The target is a DUF190 domain-containing protein from Massilia.

Target sequence: MAIDLFCYSSNSKEELGLVIKGLSAQVEEFYSNKFIVSLAREASQIHHEIAMEHGLNARSLFLIRVNEKNAVEELPELVSMVKNIVGGNKVIVLLENEKLL

Starting binder sequence: QEEEEEDEEKKRFRRKLFYAFALDPLNDLEFYAQQNGADEEMMEELERLFKEFEDFIMKVLENV

In silico complex, binder last:
């Protein structure tokens, strides 16, 4: 069973898509294939509701899949990278769509 | 007031059930399609499928 980070964003799908290209390059550079970054997706109603429980008006989201067991210890650094690149007040990261990181 | 609190608990349960049974396999499909070279048109089709399926599941959950 894969471990997924749900990264909800107040950016539009299009804006997030541009940001994700830069994020994906950085993730590959620093972590190789330990994490897989998905493409941007528009937030559906259920996604919007989940993000709003954590105080974010989500317009878009993307996922990061944890591809290696030992990568879990690097999650705090990865989450900091996501927040720095996307914008700390424009993104929230949920572990398995439940735990705010 | 009691009815409102019960509705909120049922809503939370339905969202978790929705993810446990419906969204996880679709997210797997999205990663699979992306990693196997799906173009933007195919990914847009998948997004439409996700929206249709989510709407269907939400209607089912409202009747439970």
């Amino acid at each position: 069973m894969a471990i997924d980070l749900f990264c909800y964003s107040s950016n539009s799908k299009e804006e997030l898509g541009l940001v994700i290209k830069g994020l994906s390059a950085q993730v590959e550079e620093f972590y190789s294939n330990k994490f897989i970054v998905s493409l941007a997706r528009e937030a559906s109603q259920i996604h919007h509701e989940i993000a709003m429980e954590h105080g974010l008006n989500a317009r878009s989201l993307f996922l990061i899949r944890v591809n290696e067991k030992n990568a879990v210890e690097e999650l705090p650094e990865l989450v900091s990278m996501v927040k720095n690149i996307v914008g700390g007040n424009k993104v929230i990261v949920l572990l398995e769509n439940e735990k705010l990181l | 007031q009691e009815e409102e609190e019960e509705d909120e608990e049922k809503k939370r349960f339905r969202r978790k059930l929705f993810y446990a049974f419906a969204l996880d396999p679709l997210n797997d499909l999205e990663f699979y399609a992306q990693q196997n070279g799906a173009d933007e048109e195919m990914m847009e089709e998948l997004e439409r499928l996700f929206k249709e399926f989510e709407d269907f599941i939400m209607k089912v959950l409202e009747n439970v």

All structures and outcomes described here are computed predictions, not measurements, and real binding may differ.

## Trial 1

Problem: Would the replacements Y19L, E30Q and F31E likely compromise the binder's hold on the target?

Solution: Yes, the predicted hold weakens, and the starting design remains the running best. There, in the binder's first helix, Tyr19 hydrogen-bonds to target His47 and Asn97, Glu30 forms a salt bridge with target Arg41, and Phe31 rests against target Ile36, Ser38, Leu63 and Arg65. The variant cannot be placed reliably. Putting a charge on that largely nonpolar patch may be costly, but the three effects cannot be separated.

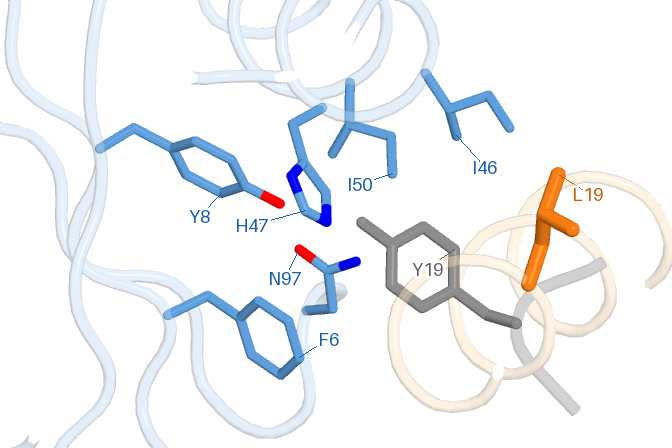
Y19L, with the old side chain gray, the new one orange and target residues, including His47, Ile50 and Asn97, blue. In every panel, a dashed line is a polar contact in that particular model; the text goes by what most predictions agree on, which may be fewer bonds.

## Trial 2

Problem: Does the variant with R12F and E54L enhance binding to the target?

Solution: No, predicted binding is essentially unaltered, and neither replacement is kept. Binder Arg12 only grazes target Glu53, and Phe12 finds no lasting partner. In the binder's second helix, Leu54 leans on target Ser44, where Glu54 only brushes Ser44 and His47. Little seems to be lost or gained.

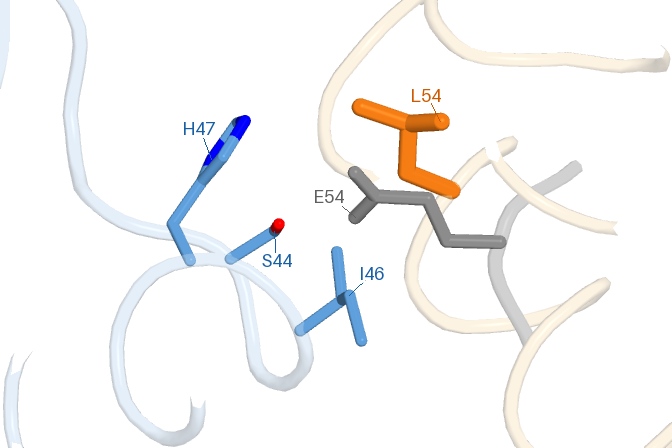
E54L beside target Ser44, Ile46 and His47.

## Trial 3

Problem: Should the N27V variant bind the target worse than the running best?

Solution: No, it is predicted to bind better and becomes the running best. In the binder's first helix, Val27 gives up the asparagine's hydrogen bond to target Arg41 but stays against target Leu63, while binder Leu23 gains contact with target Phe6. A small nonpolar side chain probably suits these hydrophobic strand residues better than an amide does.

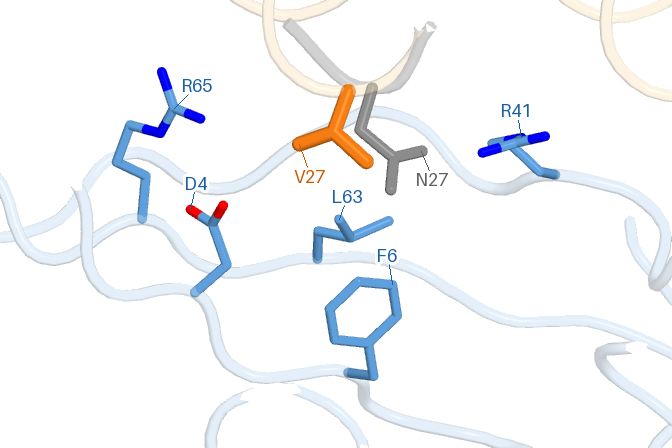
N27V among target Phe6, Arg41, Leu63 and Arg65.

## Trial 4

Problem: If I introduce D28F and E47M, does binding go down?

Solution: No, predicted binding holds steady, and the running best is unchanged. Binder Asp28 and Glu47 form salt bridges with target Arg65 and Lys13, respectively. Phe28 hardly reaches Arg65, whereas Met47 lies against target Leu39 and Arg41, and binder Glu44 takes over the pairing with Lys13. Gains and losses may cancel.

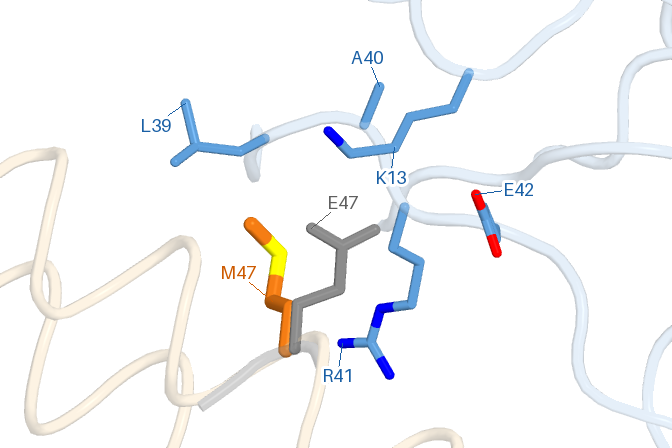
E47M near target Lys13, Leu39 and Arg41.

## Trial 5

Problem: Would R15I, E30D and F50W together be likely to loosen the binder's hold?

Solution: Yes, a looser hold is expected, so all three are dropped. In the running best, binder Arg15 touches target Ile50 and pairs with Glu53, while binder Glu30 pairs with target Arg41, which binder Phe50 only skims. The variant has no dependable placement. Removing one charge and shortening the reach of another could disrupt both salt bridges, though no replacement is tested alone.

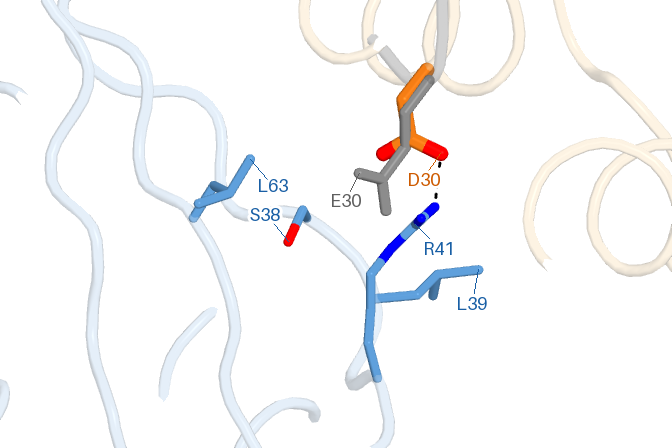
E30D with target Ser38, Leu39, Arg41 and Leu63.

## Trial 6

Problem: Does the variant carrying Q35R and K51H strengthen binding?

Solution: No, it reduces predicted binding and is set aside. Binder Arg35 keeps the glutamine's contact with target Ile36 and adds a hydrogen bond to target Asn67. Binder His51 meets target Glu42 and Ser44, as the lysine does. These contacts do not explain the decline.

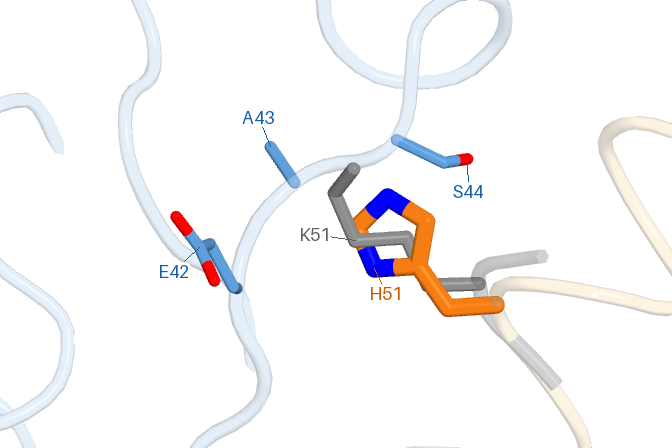
K51H beside target Glu42, Ala43 and Ser44.

## Trial 7

Problem: In deciding what to keep, should we expect the E54D variant to bind worse than the running best?

Solution: Yes, it is computed to bind worse, so binder Glu54 stays. In the running best, this second-helix residue now forms a salt bridge with target Arg41 and hydrogen bonds to target Ser44 and His47. Aspartate has the same charge but is one carbon shorter and may not reach these partners, though the variant's placement is too uncertain to tell. Leucine is tolerated in trial 2, but on a design where Glu54 is hardly engaged.

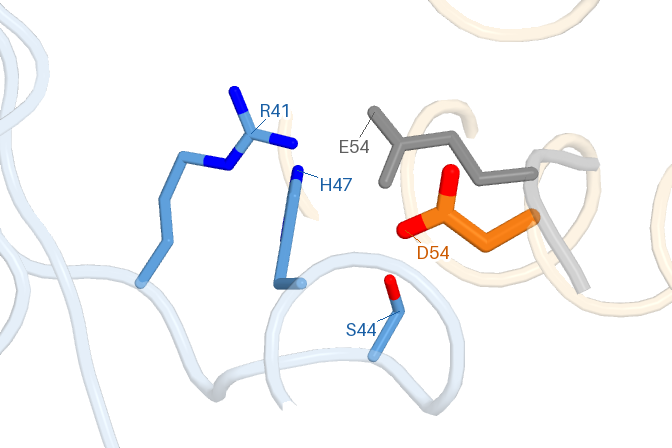
E54D with target Arg41, Ser44 and His47.

## Trial 8

Problem: If I make K16R and M58Y, does binding drop?

Solution: No, predicted binding goes up, and both replacements join the running best. Binder Met58, late in the second helix, touches only target Ile46. Tyr58 spreads across target Gln45, Ile46 and Glu49 and hydrogen-bonds to Glu49, which also gains a salt bridge with binder Arg15. Neither residue at binder position 16 makes a lasting contact, so the broad ring with its polar tip is the likelier cause, although it is not tested alone.

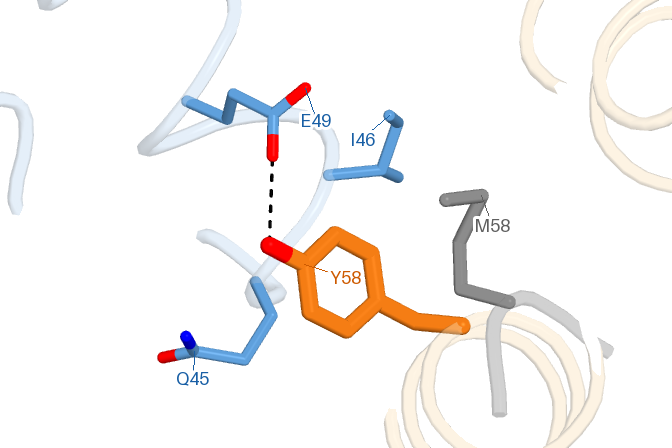
M58Y against target Gln45, Ile46 and Glu49.

## Trial 9

Problem: Would K59E likely compromise the binder's grip on the target?

Solution: Unlikely; the modelled grip stays about the same, and binder Lys59 is retained. Neither lysine nor glutamate at this second-helix position engages the target steadily, which probably explains why reversing the charge matters so little.

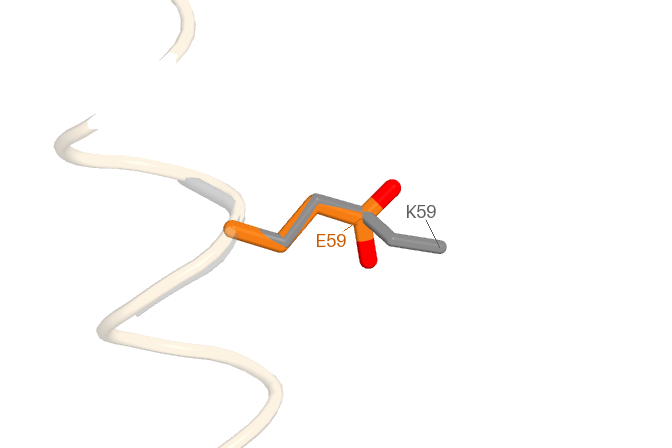
K59E, with no target residue close enough to be drawn.

## Trial 10

Problem: Does combining P25I, M43Q and E44N enhance binding?

Solution: Yes, it enhances predicted binding, and all three are carried forward. Binder position 25 makes no stable target contact before or after, Gln43 keeps the methionine's contact with target Leu39, and binder Asn44 only brushes target Lys13 and Leu39. Elsewhere, binder Arg16 gains target Ile50, Glu53 and the Asn97 backbone, while binder Lys11 and Arg15 lose contacts. Removing a proline may let the first helix settle differently, but the cause is unresolved.

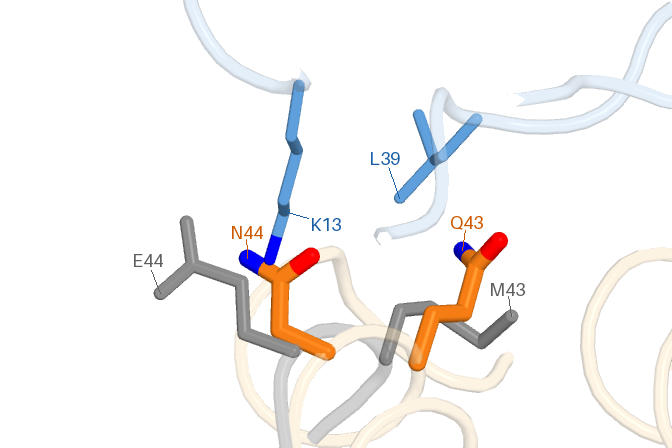
M43Q and E44N near target Lys13 and Leu39.

## Trial 11

Problem: Should the variant with E30K and Y58Q bind less well than the running best?

Solution: Yes, it is predicted to bind far worse and is discarded. No reliable arrangement of the complex emerges. Binder Lys30 puts a positive charge where Glu30 pairs with target Arg41, and binder Gln58 lacks the ring that covers target Gln45, Ile46 and Glu49. Either change could contribute.

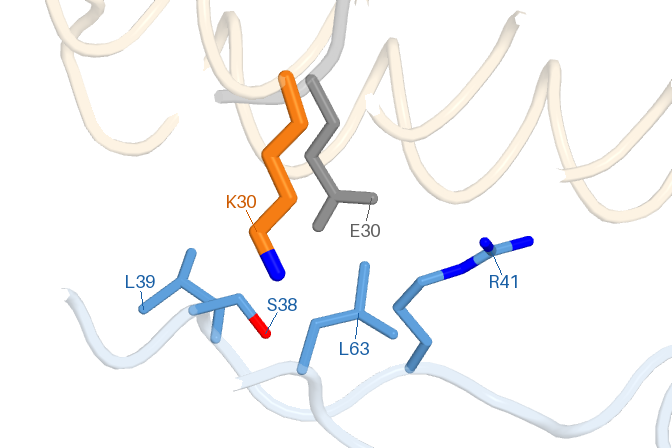
E30K, with the variant laid onto the earlier design's pose, near target Ser38, Leu39, Arg41 and Leu63.

## Trial 12

Problem: If I introduce L26E, does binding fall?

Solution: Yes, predicted binding drops sharply, so binder Leu26 stays. This first-helix leucine has no persistent target contact, whereas Glu26 forms a salt bridge with target Arg41. However, binder Arg16 loses target Ile50 and Asn97, and binder Tyr19 no longer rests on target Glu49. Leucine may support the binder's own fold, in which case a new salt bridge could come at the cost of its shape.

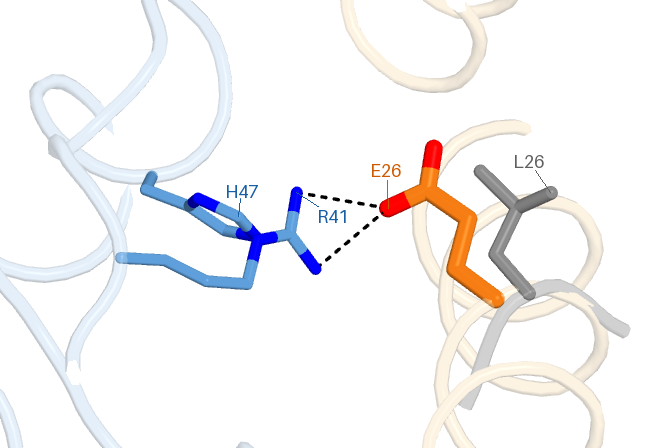
L26E near target Arg41 and His47.

## Trial 13

Problem: Would E30K alone be likely to weaken the binder's hold?

Solution: Yes, the computed hold is far weaker, and binder Glu30 is retained. The variant has no trustworthy placement, plausibly because attraction to target Arg41 turns into repulsion. This replacement is enough for a large loss like that in trial 11, leaving the effect of Y58Q unknown.

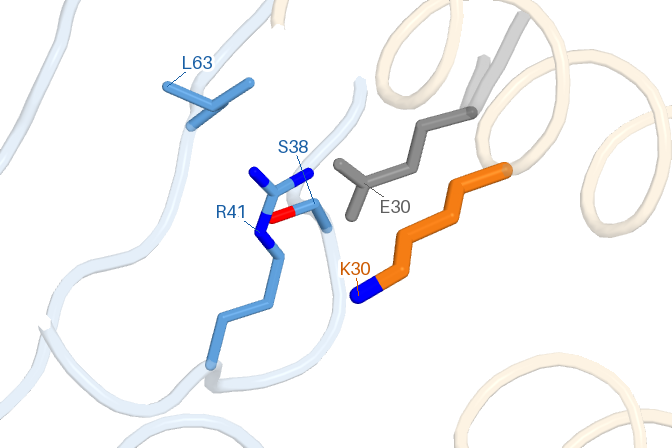
E30K beside target Ser38, Arg41 and Leu63.

## Trial 14

Problem: Does the variant with D28G, E30D and K51D improve binding?

Solution: No, it greatly reduces predicted binding and is not kept. Its contacts cannot be assigned with confidence, but each replacement has a possible cost. Binder Gly28 cannot form the salt bridge with target Arg65, binder Asp30 may fall short of target Arg41, and binder Asp51 puts an acid where lysine lies against target Glu42 and Ser44.

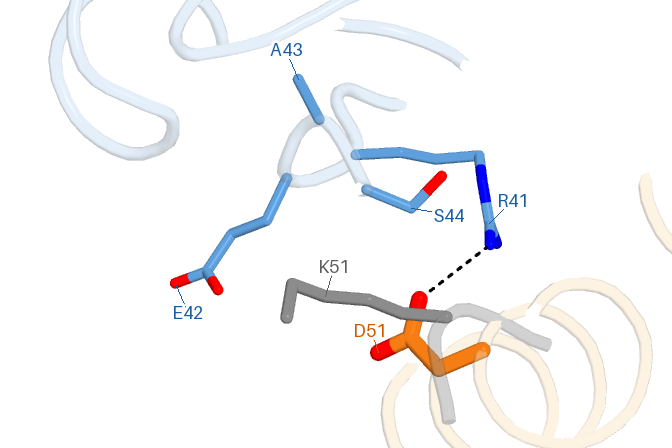
K51D with target Arg41, Glu42, Ala43 and Ser44.

## Trial 15

Problem: Should we expect V27P, K51R and I57L to give poorer binding than the running best?

Solution: Yes, modelled binding is far poorer, and the running best stands. Binder Pro27 keeps the valine's contact with target Leu63 but loses Phe6, and binder Leu57 loses the isoleucine's contact with target Ile46. Binder Arg51 gains a salt bridge with target Glu42. The lost nonpolar packing, perhaps with helix strain from proline, may outweigh that gain.

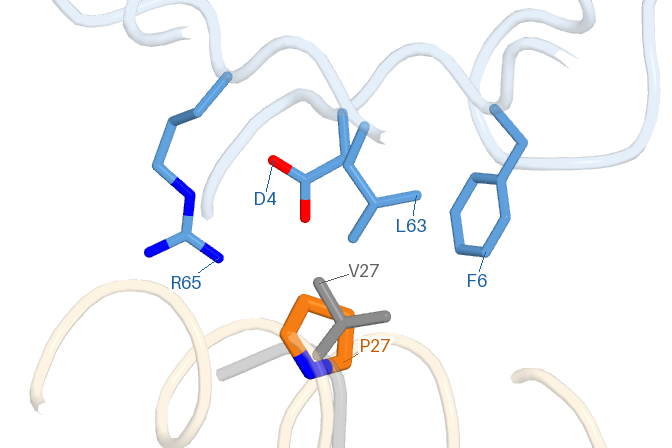
V27P among target Asp4, Phe6, Leu63 and Arg65.

## Trial 16

Problem: If I make R12Q and E47M, does binding go down?

Solution: No, predicted binding rises, and this variant becomes the running best. Binder Gln12 gives up only the arginine's glancing contact with target Glu53. Binder Met47 keeps the glutamate's contact with target Arg41 and adds target Leu39, a natural partner for a flexible nonpolar side chain. D28F may mask such a benefit in trial 4, but E47M is never tested alone.

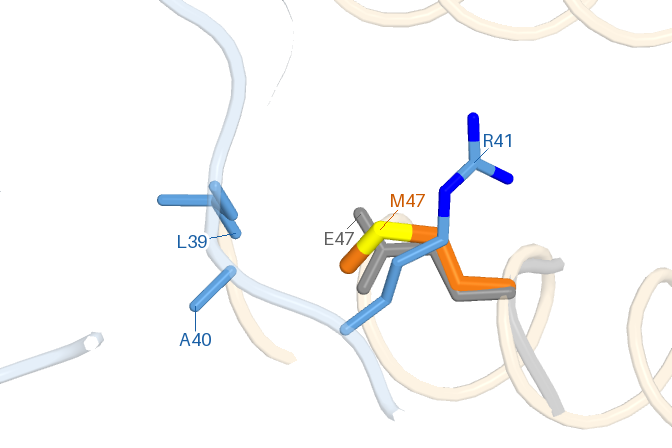
E47M against target Leu39, Ala40 and Arg41.

## What the target wants

The best design overall comes from trial 16 and is predicted to bind far better than the start, with a confidently modelled interface. It carries R12Q, K16R, P25I, N27V, M43Q, E44N, E47M and M58Y.

Final binder sequence: QEEEEEDEEKKQFRRRLFYAFALDILVDLEFYAQQNGADEEMQNELMRLFKEFEDFIYKVLENV

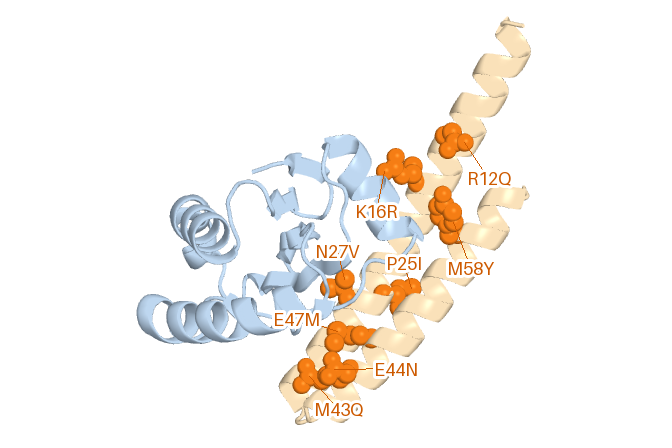
The whole final complex, with the target pale blue, the binder pale orange and side chains that differ from the start as orange spheres.

The predictions favor nonpolar side chains against the target's strands: a small one at binder position 27, where valine meets target Phe6 and Leu63, and probably a ring at 31, over target Ile36, Leu63 and Arg65. Beside this patch they favor binder Glu30, paired with target Arg41; every variant that changes it fares worse.

Along the target's helix, the favored design gathers binder Tyr19, Leu23, Ile57 and Tyr58 around target Ile46, while binder Arg15 and Arg16 pair with target Glu49 and Glu53. Near the target's loop, binder Met47 covers target Leu39, binder Lys51 lies by target Glu42, and binder Glu54 hydrogen-bonds to target Ser44 and His47. Support for Arg16, Met47 and Tyr58 comes only from combined replacements.

In the binder, the predictions argue against lysine at 30, aspartate at 54, glutamate at 26 and, less certainly, proline at 27. An added salt bridge does not guarantee better predicted binding, and a residue with no lasting target contact can still matter.